Engineer: The target is an IrrE N-terminal-like domain-containing protein from Oceanobacillus, and the design is an 89-residue minibinder.

Target sequence: MYYSDVEKFVEVLYKQLNIQTPAELSISAIAQALNIEIIYAASVSMRIDNYIVLPNTSQQNIWQCFGHELCHYFFHEGDQRFMHSLFVDLQENQANHFAYHFCIPTFMLDQLHIENVYDILQHFPVEFSFALHRLEMYHNNHFSLYEKTASYLTG

Starting binder: SKIEEKFLKIAAIAKDKPPLEYVPLAEEFVEAFKDTLDEAEEFLLGVQEEIDNDPSLARKDYGMTYENASDLLETMLIVIEVARRQQAQ

Here is the predicted structure of the unmutated complex.
């Protein structure tokens, strides 16, 4: 199976953290291992140096926000105050993309033999729309490979 | 006051920005008052209380919706908390 750069990064990260299954996913455990301080706020989220601020809302929103801000922790050095707004938008799009893969890792989906969105919701603390988008991303990767193979065989 | 003047300058910029751009503005505000964080916090809590009691003041005084003004204020208050933790290290 071909993994993208983000999928490989997430797999290596979780392997280093000794996290193999969805039941082991824990903000406190991951933050502690990465030397990240968590602060809970009423409604906002952000990352400042080694602090990640999360909204004290649903478990699903908290987990999804953690994945988003963690991307900023890993990959987004520099002060957005001095960046062009288009570059800031690119960083936010990257963080959203990272969150889908971090919160619902490809290697865990492979292990669980996920077939539909409700299988994702059963194992991962995410919102329905988030899970649905992630499933589409997962199927597009597998469907694309299947289509290339099928075309090769029939053509 | 100096704090109020800086807050008004930041709010004037923030009204034309999406909330995702509030963190850098909040960092600028807090850096300006890093030696007087308690006073800055007291001011921000006062503004939050004022617009909580009358949400129309967010638009009248700052040109922002209540939701966006509250997000900016909460962002600033959180950045103050981070600054305090960093200063304590």

What does the site look like?

Analyst: The binder's fifth helix lies across target strands bearing Ile39, Met46, Ile48, Tyr51 and Val53, beside the loop from Ala42 to Val44. Its second helix faces target Asp79, Arg81 and Asp89. All structures and binding effects here are a prediction model's judgments, not measurements.

Engineer: What does Pro24Glu do in the second helix?

Analyst: It comes out about level in the prediction, so the starting design stays. Glutamate rests against target Gln80 and Arg81 as proline does, while bringing a negative charge near Asp79. That packing apparently does not require proline's ring.

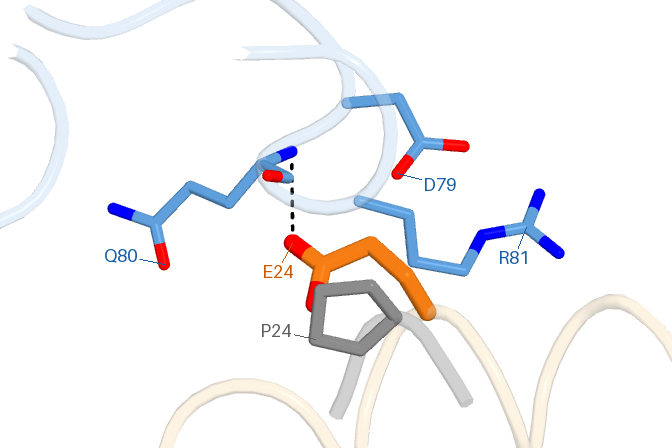
Pro24Glu, with the old side chain gray, the new one orange, and target Asp79, Gln80 and Arg81 blue. Here and below, any dashes link polar atoms that lie close in one sampled model; some don't hold up in repeat predictions, and the text doesn't count them.

Engineer: And Glu74Phe, in the fifth helix?

Analyst: It underperforms badly in silico. Glutamate hydrogen-bonds to the backbone of target Ala42 and Ser43 and to the serine's side chain. Phenylalanine cannot make those bonds, which may be why the binder has no reliable placement.

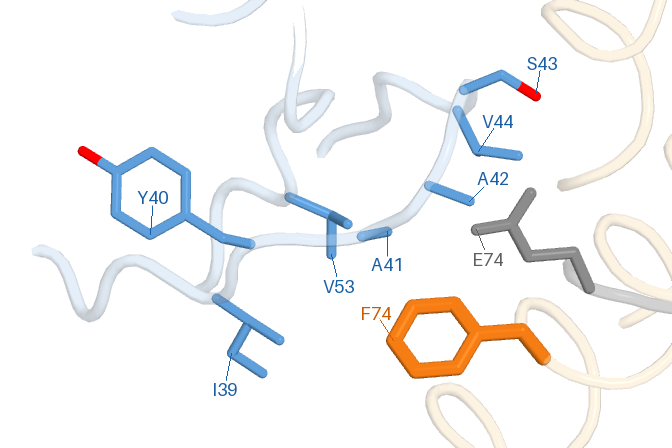
Glu74Phe beside target Ala42, Ser43 and Val44.

Engineer: How about Glu21Asp with Val82Met, one on each helix?

Analyst: The pair comes out behind in the prediction. Aspartate avoids glutamate's closeness to target Asp89 but only grazes Arg81. Methionine keeps valine's contacts with target Ile48 and Tyr51, yet binder Gln86 loses its hydrogen bond to target Asp49. Extra bulk may unsettle the helix, though neither edit is isolated.

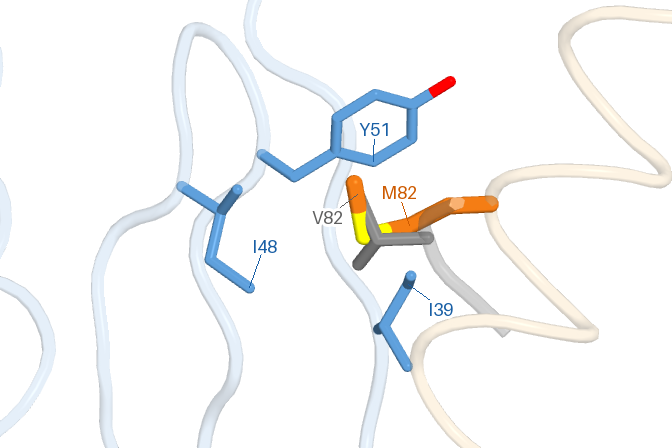
Val82Met with target Ile39, Ile48 and Tyr51.

Engineer: What about Val82Leu and Arg85Ile, a turn apart?

Analyst: Together they are computed to be unfavorable. Leucine keeps valine's partners, but where arginine lies along target Ile39 and Tyr51, isoleucine hardly reaches the tyrosine. Binder Gln86 also loses its contact with that ring, so thinner packing is a plausible cause.

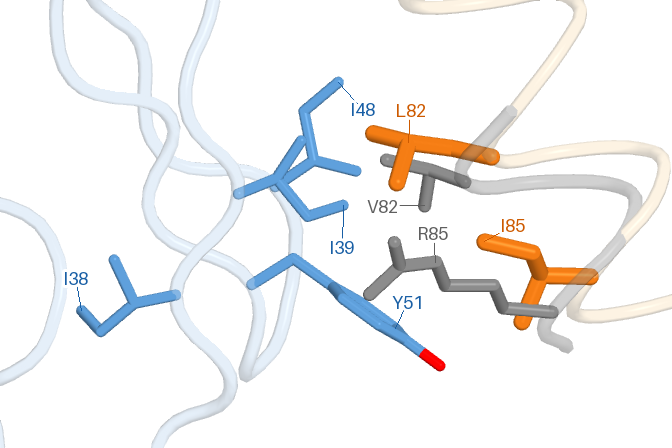
Val82Leu and Arg85Ile near target Ile39, Ile48 and Tyr51.

Engineer: How do Leu25Trp and Val79Trp fare?

Analyst: This variant falls far behind in the prediction. Both original residues only skim the target. Binder Trp25 finds no lasting partner, while Trp79 meets target Ile48, and binder Gln86 again leaves target Tyr51. The large rings may be hard to accommodate, but the contacts do not explain so large a drop.

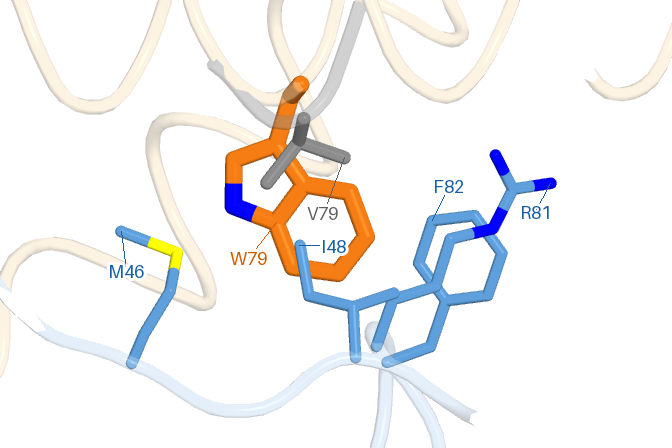
Val79Trp among target Met46, Ile48, Arg81 and Phe82.

Engineer: And Glu28Trp with Glu74Ile?

Analyst: They are computed to be strongly unfavorable. Tryptophan loses glutamate's faint contact with target Arg81, and isoleucine trades the loop hydrogen bonds for contact with target Ala41. The binder shifts, and its Val23 and Thr75 come off target Met46. As with phenylalanine, the missing hydrogen bonds are a likely cause.

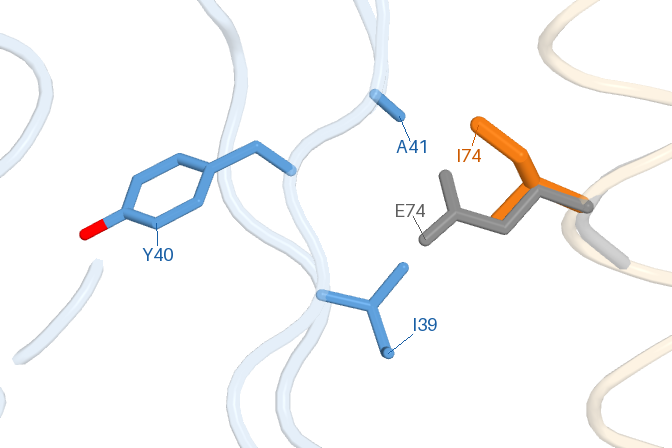
Glu74Ile near target Ile39, Tyr40 and Ala41, with the old binder overlaid on the new pose.

Engineer: What happens with Glu27Gln and Glu31Asp, in the second helix?

Analyst: They come out ahead in the prediction, and both carry forward in the best design so far. Glutamine removes a negative charge near target Asp79 and settles against Arg81. Aspartate forms a salt bridge with that arginine, where glutamate has no stable contact. Relieved repulsion, the new charge pair or both could account for the gain.

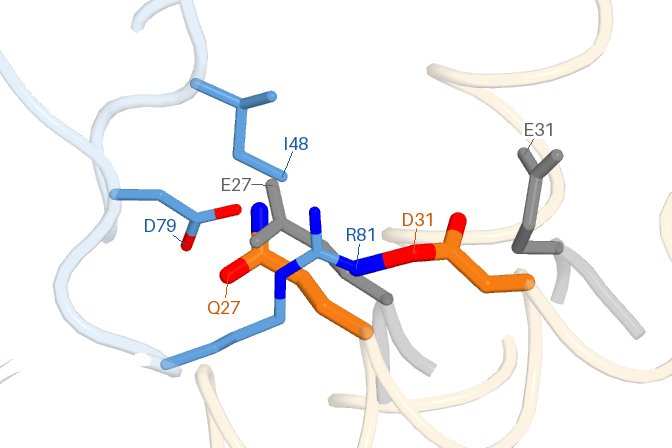
Glu27Gln and Glu31Asp with target Ile48, Asp79 and Arg81.

Engineer: On that design, what does Arg85Met do?

Analyst: In silico it underperforms by a wide margin. Methionine touches target Ile39 and Tyr51 just as arginine does, so the contacts leave this unexplained. Arginine's polar, charged tip may contribute something beyond packing.

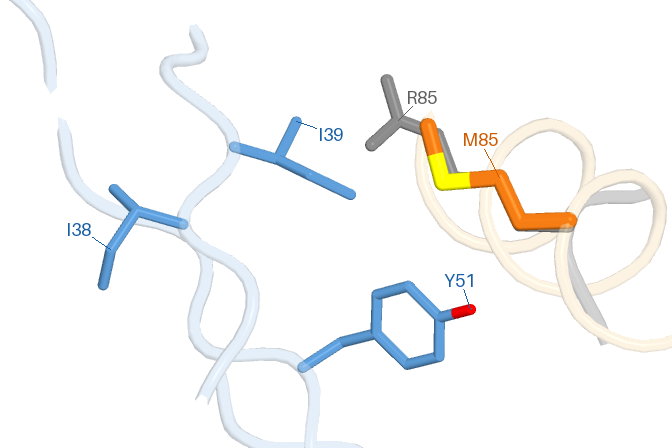
Arg85Met beside target Ile38, Ile39 and Tyr51.

Engineer: How about Asp31Glu with Val82Leu?

Analyst: The prediction puts them behind the best design so far. Glutamate keeps the charge but loses the salt bridge to target Arg81, suggesting that length matters. Leucine still meets target Ile48 and Tyr51, while binder Val79 loses contact with that isoleucine. Either edit could be responsible.

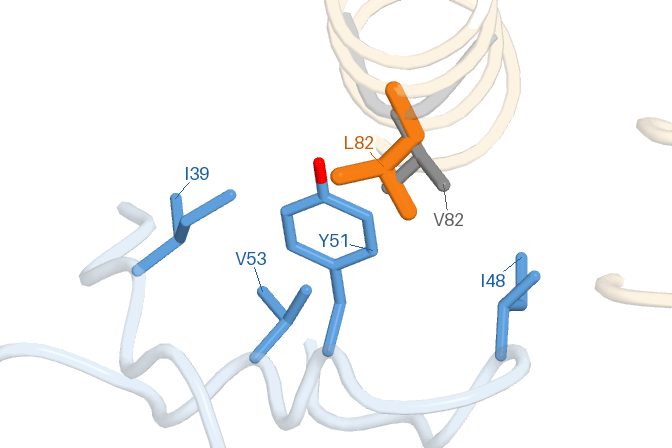
Val82Leu among target Ile39, Ile48, Tyr51 and Val53.

Engineer: And Pro24Gln with Arg85Phe?

Analyst: That combination is computed to be highly unfavorable. Proline contacts target Arg81, and arginine covers target Ile39 and Tyr51, but the variant's placement is too uncertain to assign new contacts. The result fits a need for polarity at binder position 85 without isolating it.

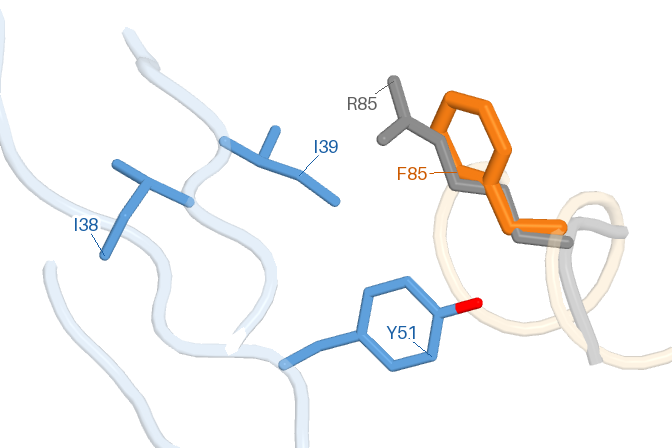
Arg85Phe near target Ile38, Ile39 and Tyr51.

Engineer: What if Pro24Gln comes with Glu74Trp?

Analyst: It comes out far behind in the prediction, again without a dependable binding arrangement. Tryptophan cannot reproduce glutamate's hydrogen bonds to target Ala42 and Ser43, which probably matters, although the glutamine may contribute too.

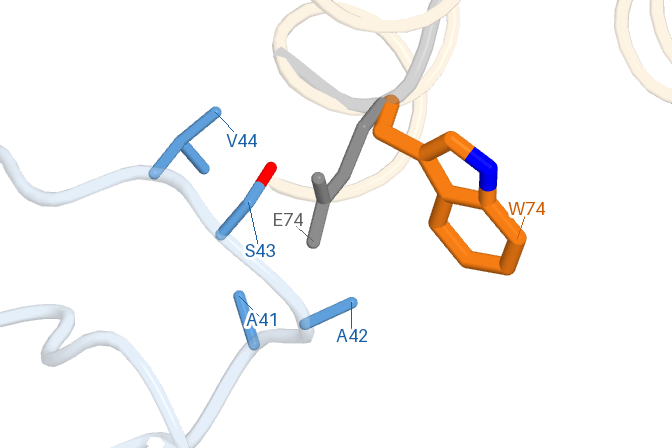
Glu74Trp by target Ala41 through Val44, with the variant overlaid on the earlier design's pose.

Engineer: How do Asp71Asn and Arg85His fare in the fifth helix?

Analyst: They are computed to be roughly neutral and are not kept. Asparagine gives up aspartate's hydrogen bond to target Ser43 and just brushes Val44. Histidine preserves the packing against target Ile39 and Tyr51. Its flat, polar ring may stand in for arginine's tip, though the two edits could offset each other.

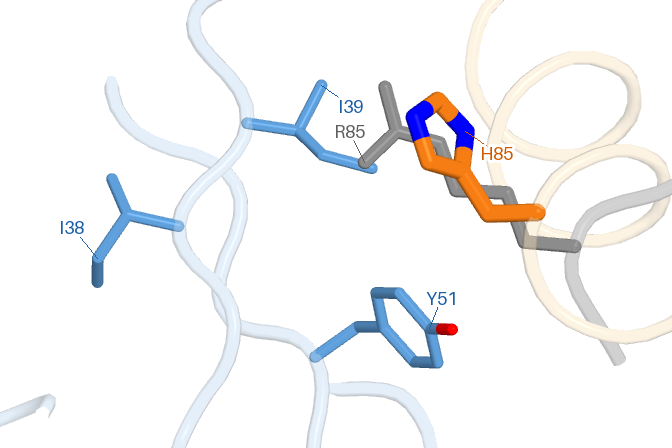
Arg85His with target Ile38, Ile39 and Tyr51.

Engineer: What about Glu28Asp and Ile78Glu?

Analyst: They underperform severely in silico, leaving no trustworthy pose. Binder Glu28 only skims target Arg81, whereas binder Ile78 nestles among target Ala41, Met46 and Val53. Burying a charge in that hydrophobic patch is the likelier problem, because it gives up water with no obvious partner in return.

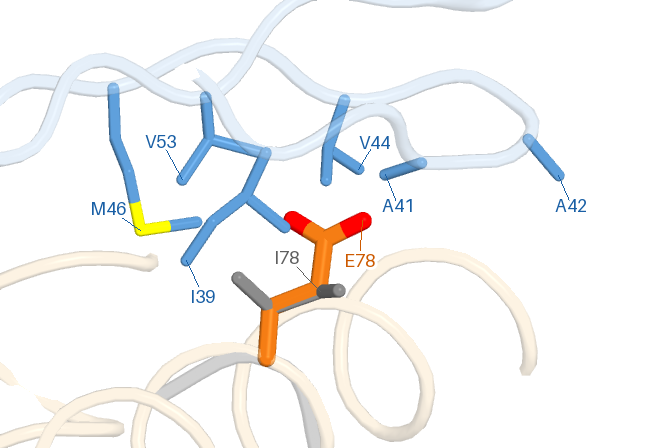
Ile78Glu near target Ala41, Met46 and Val53, with the variant overlaid on the earlier design's pose.

Engineer: And Glu21His with Ile78Val?

Analyst: This variant outperforms the best design so far in silico and replaces it. Histidine turns a like-charge encounter with target Asp89 into a hydrogen bond and also touches Ser85 and Val88. Valine loses isoleucine's contact with target Ala41 but keeps Met46 and Val53. The contacts point toward histidine, though the credit cannot be separated.

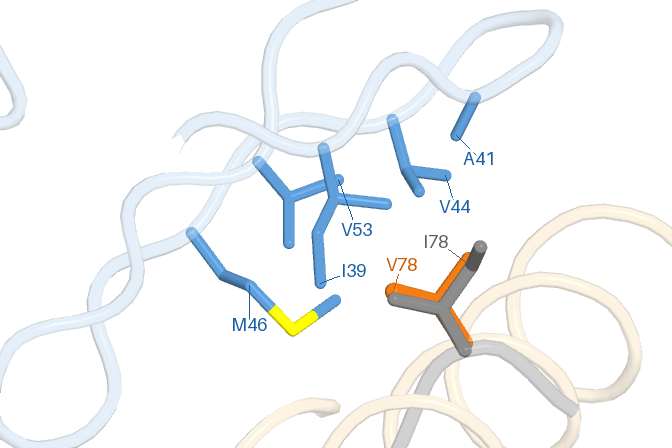
Ile78Val among target Ala41, Val44, Met46 and Val53.

Engineer: What does Asp71Ile do from there?

Analyst: It is computed to be favorable and is kept. In this design aspartate only grazes target Ser43 and Val44, and isoleucine only grazes the valine, so the contacts offer little explanation. A nonpolar side chain may shed water more easily at this edge.

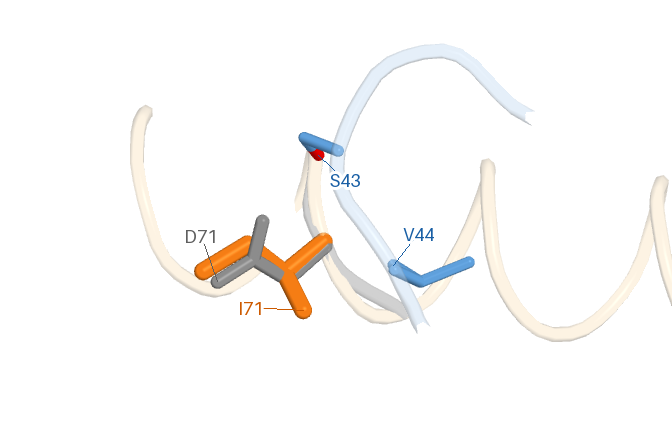
Asp71Ile beside target Ser43 and Val44.

Engineer: Which design is best overall?

Analyst: The one carrying Glu21His, Glu27Gln, Glu31Asp, Asp71Ile and Ile78Val. It comes out far ahead of the start in the prediction, with a confidently modelled interface.

Its sequence: SKIEEKFLKIAAIAKDKPPLHYVPLAQEFVDAFKDTLDEAEEFLLGVQEEIDNDPSLARKDYGMTYENASILLETMLVVIEVARRQQAQ

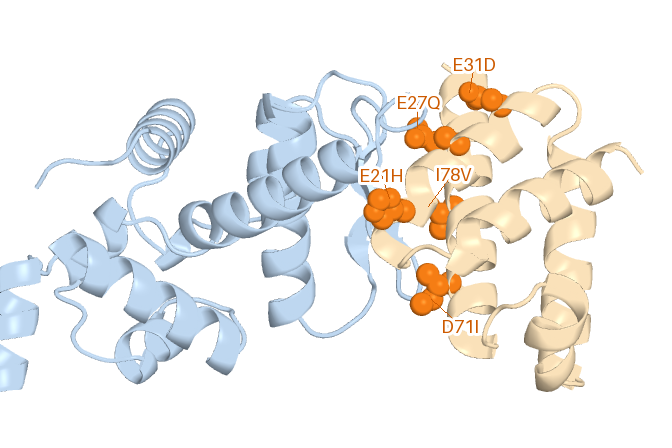
The final complex, with the target pale blue, the binder pale orange and side chains that differ from the start as orange spheres.

Engineer: So what does this target want from a binder?

Analyst: On the fifth helix, the predictions favor Glu74 hydrogen-bonding to the target's Ala42 and Ser43, and compact hydrophobic side chains at 78, 79 and 82 over target Met46, Ile48, Tyr51 and Val53. Binder position 85 seems to need both packing and polarity, from arginine or perhaps histidine, while isoleucine is preferred to aspartate at 71.

On the second helix, they favor matching the local charges: histidine at 21 and glutamine at 27 near target Asp89 and Asp79, and aspartate at 31 to pair with target Arg81.

They argue against hydrophobic replacements at binder positions 74 and 85. Less certainly, since the evidence comes from paired edits, they also discourage a charge at 78 and extra bulk at 25, 79 or 82.